# Fitting a two-helix minibinder to a HECT-type E3 ligase

Oily side chains gain from being hidden from water, but a partner has to match their shape to hide them well. That is the problem posed by this site on a HECT-type E3 ubiquitin transferase from Ciona intestinalis, a mostly helical surface of aromatic and aliphatic residues with a few charges among them.

Target sequence: MYSFEGDFRSSPNVSLGGRSGTDRLTKANLLQKAHEERQKREEARQRLRAAIILQSSVRSFLQRQKVKNFLRGKFEEKKKIGQNLVELTRLLCYFYDEKKVSDLNNLTWLLQQIFKFTPDWTTQCSDFLRKQILVKTCRALQTIPPTHMATPLRAIEVLTQAKYWGDDYITMWGLLVNNGFFTSMLRVFDVKVPHDLEPSSGHNPHLVLANSLLQLLRLPMTLHEASNPEFQIDSEISDIFE

Starting binder, 69 residues: GLTKEEYEFRMPFNNFIEELIDRAEDEIEEIEDDDDKDEDSEKEKKGWEALLKELEEIYDEQEEILENN

Computed backbone of the complex, before any changes:
């Protein structure tokens, strides 16, 4: 109701009375101040709403950090036991922060354990967890030091093999491409490959990391081979004997 | 031939390989333009040429698949 009369202006106030000029300006000033006060109140309400949203967001963030730190502790506990690789994967996927060096180190350690038991880990982990590990590993290549790139690069090479994904293979690759796969490979190329080729190392260009990159770039050929019935049959036979 | 999904999977890889080919060629050209070439420069150039050859082979194999399907 009050806002409908928003300006309480009585009229243009063109009164001819001896005080008409002063009264008109005084009334116009009062109406202008009333308008400005309504604007200030609305701006204050908008600032309060924004502050409540921000305060709630900070509180939620701090709670998530507490849970993540608790789970980091659980991970370190179970790491000492050296069992239940699927649970270690689940814990890491929950707390992992790519900006945290200790998490990058634990990811690298976890990948090295997965290499020892790849068929079992692949069978026991859900598609969701396997995809999460691949995305985190792929993004880790954007920040991990060049001297440590071999493990995550090898992990992508091993864990993206068509025999582990079946009909979900192309979908899995779409996820990696959408999460910076080519950005990560470009960094590997720009940072590690030129370093391996530098003559100051006193040997022929080092091809280990370059070979892993080339294997990844051949993945479209792997899809073609995986759809070959003879190739798929050989893979199934190998799985049966394991 | 290939389904739209397969083209959309394969094409980004070849586009990226083409970018890497361009970068390898630029590195070779930079080495060739250096007035102070020596044995170390020649070893580095041969390394880039070997990598360039592998990248071109991958690119050509993919293009053959795209053309034949």

All structures and binding changes here are computational predictions, not experimental observations. Each variant is built on and compared with the template, meaning the best design so far.

## E to I at position 6

If the binder takes on E to I at position 6, its engagement with the target will likely be severely impaired. E6, in the first helix, has no steady contact with the target, yet the variant cannot be placed reliably. The contacts offer no explanation.

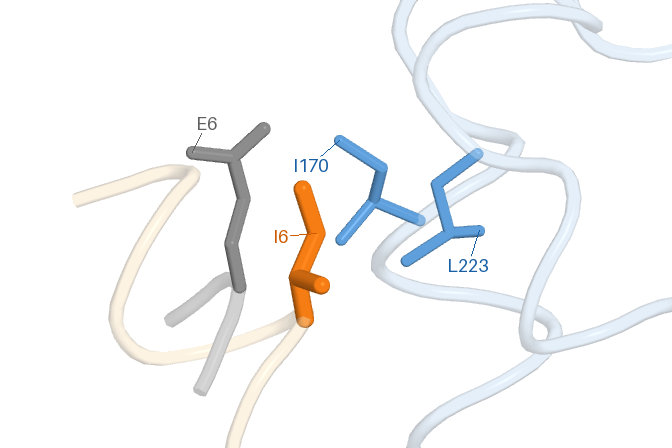
E to I at position 6 near the target's I170 and L223, with the old side chain gray, the new one orange and target residues blue. Only one of the repeated predictions is pictured each time, with dashes for its possible hydrogen bonds; the discussion ignores those that don't recur across predictions.

## R to E at position 10, L to V at position 20

With R to E at position 10 and L to V at position 20, the variant is predicted to be a worse binder than the template. R10 rests on the target's P220 and hydrogen-bonds to its backbone. Glutamate cannot donate that bond and only grazes the proline. V20 still meets the target's F189, while the binder's F13 loses W173 and F181. Either mutation could be responsible.

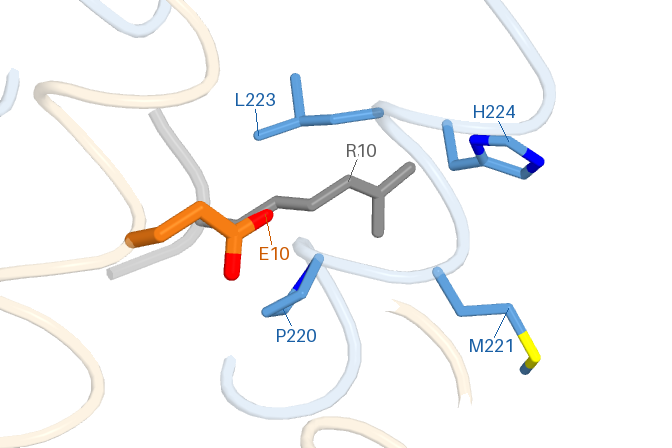
R to E at position 10, with the target's P220, M221, L223 and H224.

## E to L at position 54

Provided E to L at position 54 is present, the binder's predicted grip stays about the same. E54, in the second helix, lies against the target's L214 and forms a salt bridge with R218. Leucine gives up the bridge and only brushes L207 and L214. The bridge seems dispensable, perhaps because water weakens exposed charge pairs. With no gain, the template stays.

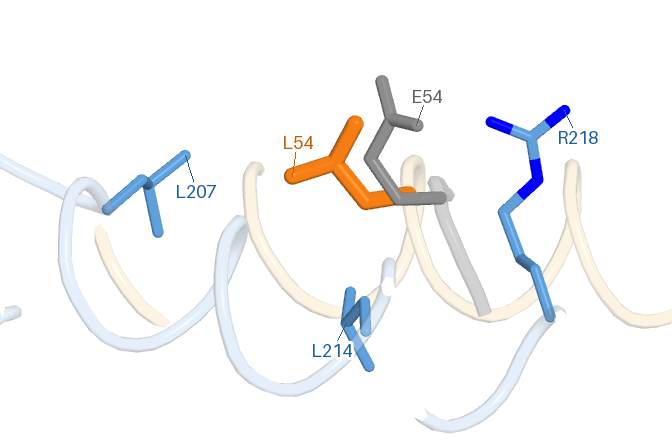
E to L at position 54, with the target's L207, L214 and R218.

## F to R at position 13

The variant with F to R at position 13 probably binds the target far worse. F13, in the first helix, nestles among the target's W173, F181, F182 and P220. Arginine keeps only F182 of these, reaching instead to L217 and M221 and hydrogen-bonding to the backbone of L217 and L219. The binder shifts, and the new bonds apparently cannot make up for taking a ring out of an aromatic cluster.

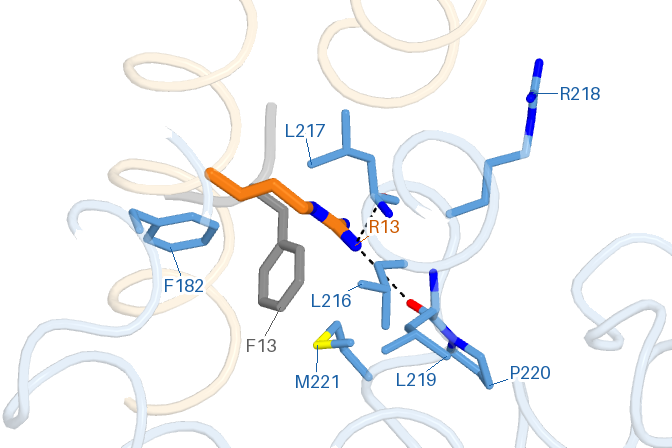
F to R at position 13, with target residues including F182, L217, L219 and M221.

## E to L at position 5, I to F at position 58

Given E to L at position 5 and I to F at position 58, the variant is expected to fall short of the template. L5 touches the target's I170 just as glutamate does. I58 meets the target's L217 and R218, but phenylalanine keeps only R218, and the binder moves. The ring may fit poorly, though the two mutations cannot be separated.

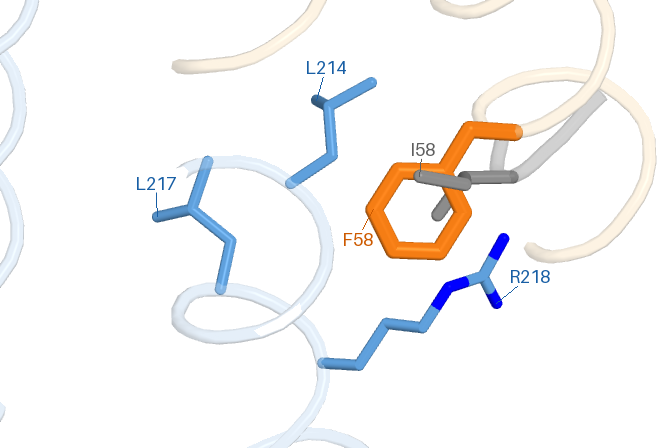
I to F at position 58, with the target's L214, L217 and R218.

## F to W at position 16, E to R at position 54

If the binder takes on F to W at position 16 and E to R at position 54, its engagement will likely be greatly weakened. F16 fits against the target's F182, M185, L186 and L217, where tryptophan may be too bulky. Arginine at 54 would put a positive charge beside the target's R218. Both are plausible liabilities, but no dependable bound structure emerges to tell them apart.

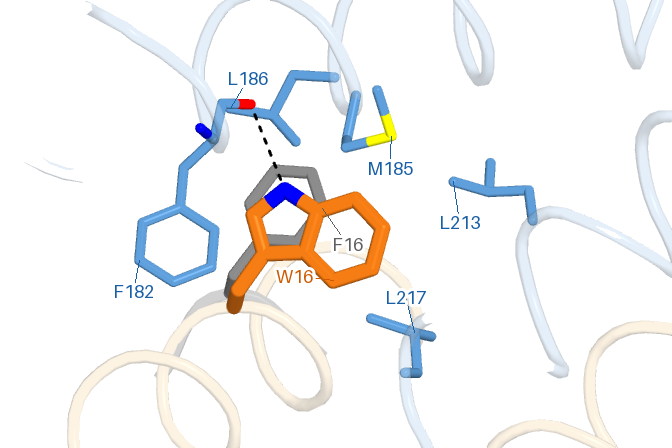
F to W at position 16, with the target's F182, M185, L186, L213 and L217.

## W to Y at position 48, I to V at position 65

With W to Y at position 48 and I to V at position 65, the variant is predicted to be a better binder than the template. W48 covers the target's F189, V193, P194 and L197, whereas tyrosine only skims F189 and K192. V65 keeps isoleucine's contacts with the target's M221 and H224. Elsewhere, the target's L217 gains the binder's F13 and loses I58.

Two smaller side chains may let the helices settle differently, but the contacts do not clearly explain the gain or assign it to either mutation. Both enter the template.

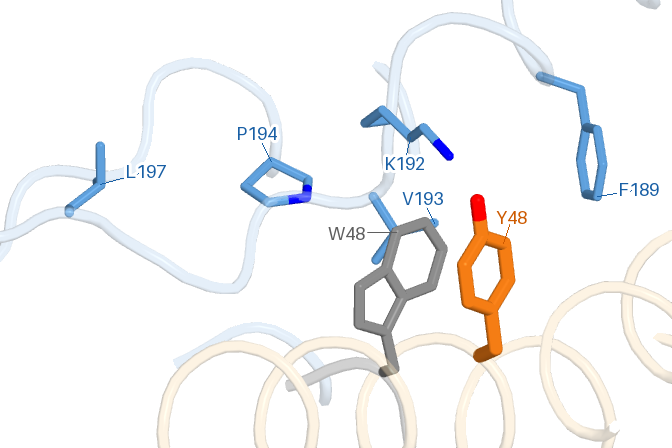
W to Y at position 48, with the target's F189, K192, V193, P194 and L197.

## E to D at position 19, L to F at position 20

Provided E to D at position 19 and L to F at position 20 are present, the binder's predicted hold loosens sharply. Neither acid at 19 touches the target steadily. L20 meets only the target's F189, while phenylalanine also reaches M185, L186, L213 and L217. Meanwhile, the binder's F9 loses P220 and F13 loses L217. The ring may disturb its neighbors' packing, or aspartate, a poorer helix former, may weaken the helix.

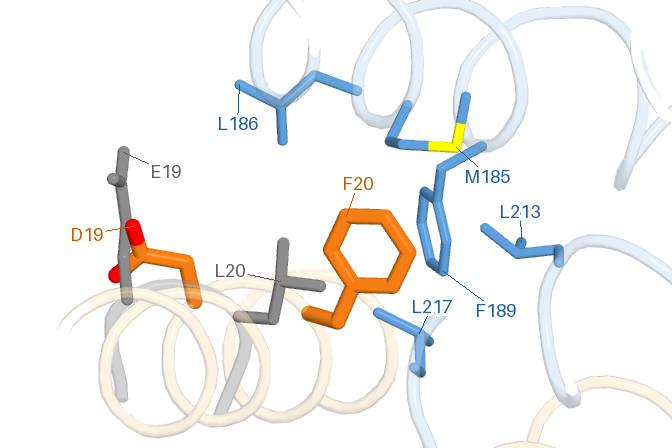
L to F at position 20 and E to D at position 19, with the target's M185, L186, F189, L213 and L217.

## E to I at position 5, E to W at position 61

The variant with E to I at position 5 and E to W at position 61 probably binds much worse. I5 stays on the target's I170. E61 touches the target's M221, and tryptophan extends this to P220 and H224. However, the binder's F9 loses P220 and L51 loses L214. The new ring may displace useful packing, although position 5 could contribute too.

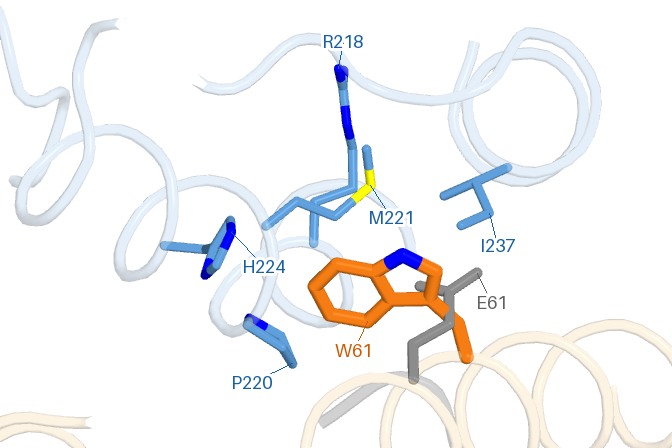
E to W at position 61, with target residues including P220, M221 and H224.

## F to N at position 9, G to K at position 47

Given F to N at position 9 and G to K at position 47, the variant is expected to fall far short of the template. F9 lies among the target's I170, W173, P220 and L223, a largely nonpolar patch that small, polar asparagine seems ill suited to cover. G47 has no steady contact, and lysine adds length and charge there. The variant finds no reliable position on the target, leaving each mutation's share unknown.

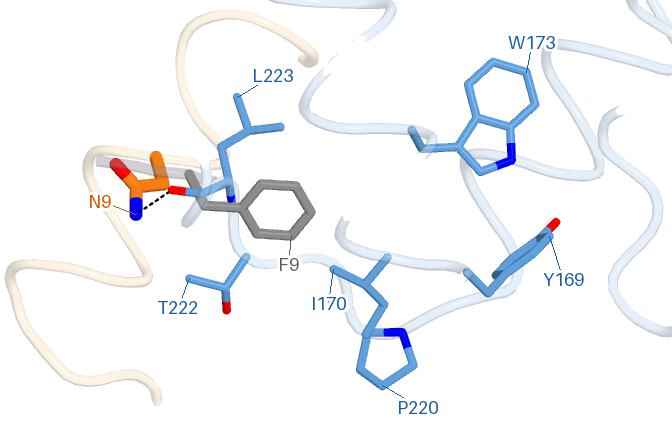
F to N at position 9, with target residues including I170, W173, P220 and L223.

## F to L at position 13

If the binder takes on F to L at position 13, its engagement will likely be badly impaired. In this template, F13 contacts the target's W173, F181, F182, L217 and P220. Leucine retains only F182 and P220, and the binder shifts. Being hydrophobic seems insufficient here, since leucine lacks the ring's reach and flat face.

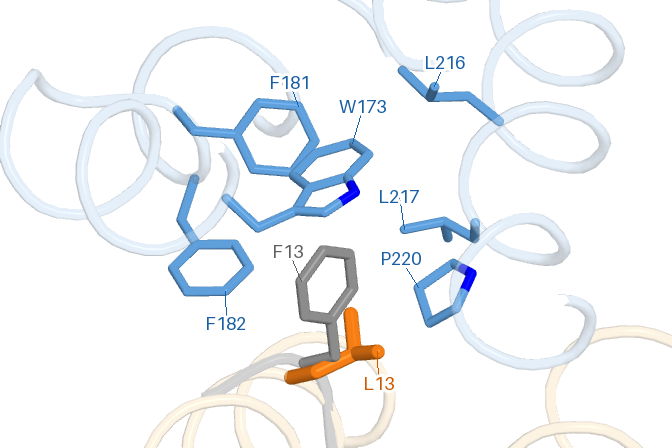
F to L at position 13, with target residues including W173, F181, F182, L217 and P220.

## R to G at position 23, G to N at position 47

With R to G at position 23 and G to N at position 47, the variant is predicted to be a far worse binder than the template. R23 lays its side chain across the target's L186 and F189, and in the starting design it also pairs with D190. Glycine removes that side chain and tends to destabilize helices. Asparagine adds a polar group where G47 makes no steady contact. No trustworthy complex emerges, and either mutation may be at fault.

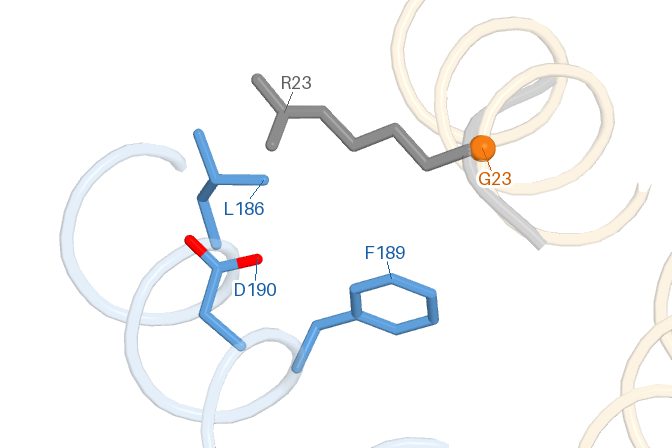
R to G at position 23, laid onto the template's pose, with the target's L186, F189 and D190.

## D to H at position 40, L to Q at position 55

Provided D to H at position 40 and L to Q at position 55 are present, the binder's predicted hold weakens greatly. Neither residue at 40 makes steady contact. Q55 touches the target's L214 as leucine does, but the binder's L51 loses L214 and R23 loses F189. A polar amide in this oily seam is the likelier culprit, though it is not tested alone.

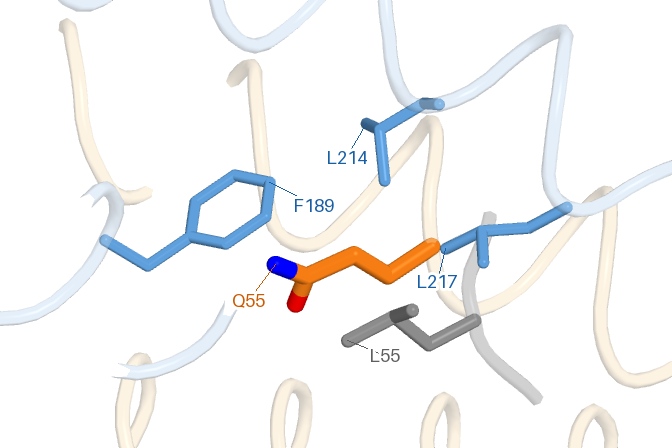
L to Q at position 55, with the target's F189, L214 and L217.

## G to Y at position 47

The variant with G to Y at position 47 probably binds the target better. Where glycine offers no side chain, tyrosine reaches from the second helix to the target's V193, L207 and A210. The binder's D40 also picks up the target's H195. The ring appears to cover unused nonpolar surface without costing existing contacts, and replacing glycine may steady the helix. Y47 joins the template.

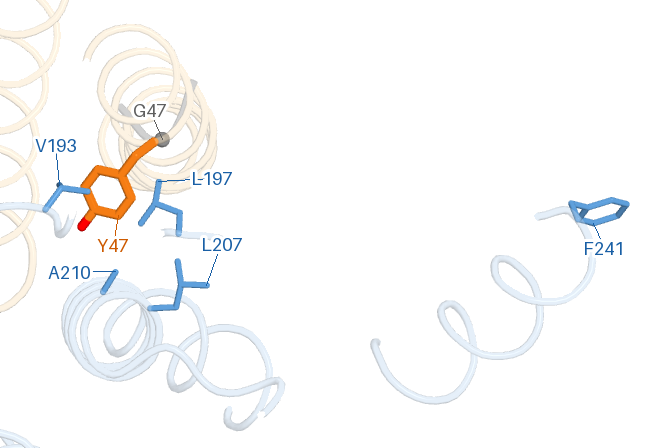
G to Y at position 47, with target residues including V193, L207 and A210.

## I to T at position 17

Given I to T at position 17, the variant is expected to roughly equal the template. I17 rests on the target's L217, which the smaller threonine hardly reaches. The binder's F13 also loses L217, but I58 gains both L217 and L214, perhaps compensating. The template keeps isoleucine.

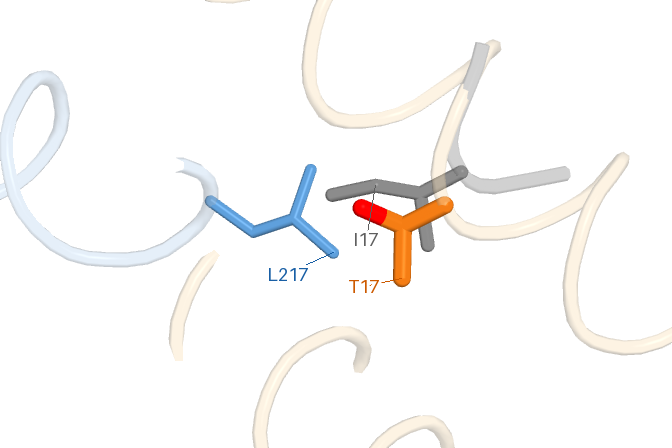
I to T at position 17, with the target's L217.

## F to L at position 13, with Y47 in place

If the binder now takes on F to L at position 13, its engagement will likely be impaired. Leucine again keeps the target's F182 and P220 while losing W173, F181 and L217. The penalty is milder than before, possibly because Y47 supplies another anchor, but phenylalanine is still favored.

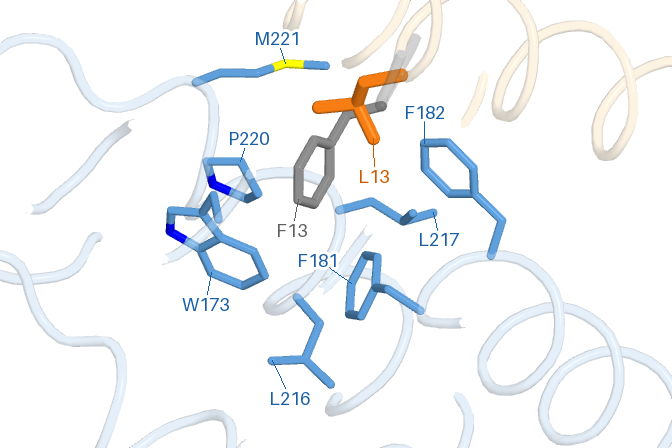
F to L at position 13, with target residues including W173, F181, F182, L217 and P220.

## E to Q at position 5, D to I at position 40

With E to Q at position 5 and D to I at position 40, the variant is predicted to be about as good a binder as the template. Q5 keeps the contact with the target's I170, and I40 keeps the one with H195. Neither negative charge appears essential, unless the two effects cancel. The template is unchanged.

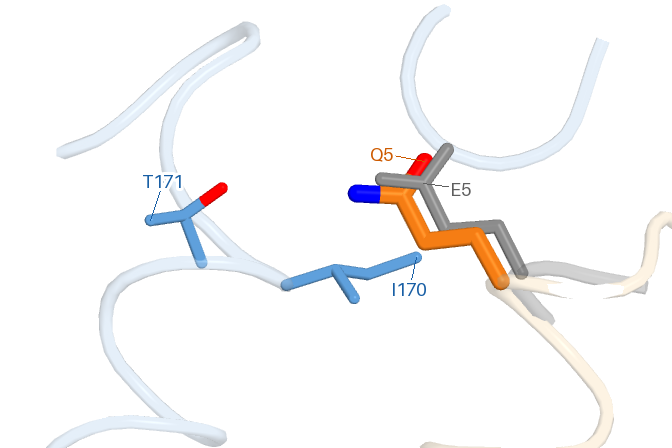
E to Q at position 5, with the target's I170 and T171.

## The best design

The best design carries G to Y at position 47, W to Y at position 48 and I to V at position 65. It is predicted to bind far better than the starting design, with a confidently modelled interface.

Final sequence: GLTKEEYEFRMPFNNFIEELIDRAEDEIEEIEDDDDKDEDSEKEKKYYEALLKELEEIYDEQEEVLENN

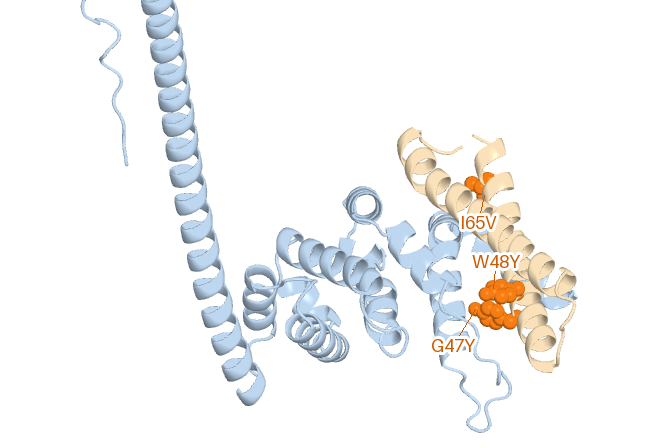
The final complex, with the target pale blue, the binder pale orange and the side chains that differ from the start as orange spheres.

## What this target wants

The predictions favor well-fitted nonpolar packing from both helices. On the first, the clearest preference is phenylalanine at 13, against the target's W173, F181 and F182, where both leucine and arginine do worse. The binder's F9, F16 and L20 extend that surface, with R10 bonding to the target's P220 backbone and R23 lying across L186 and F189. These are worth keeping, though they are changed only in paired mutations.

On the second helix, the predictions favor tyrosine at 47, covering the target's V193, L207 and A210, along with the pairing of Y48 and V65. The binder's L51 and L55 provide aliphatic cover for the target's L214. Positions 17 and 54 each tolerate a change of chemistry, as do 5 and 40 together.

Extra contacts alone are a poor guide: variants with larger rings at 16, 20, 58 or 61 all fare worse in the predictions, as do those with polar residues at 9 or 55, though each carries a second mutation. Isoleucine at 6 is also best avoided. Added bulk looks most promising where it reaches uncovered nonpolar surface and leaves the existing packing intact.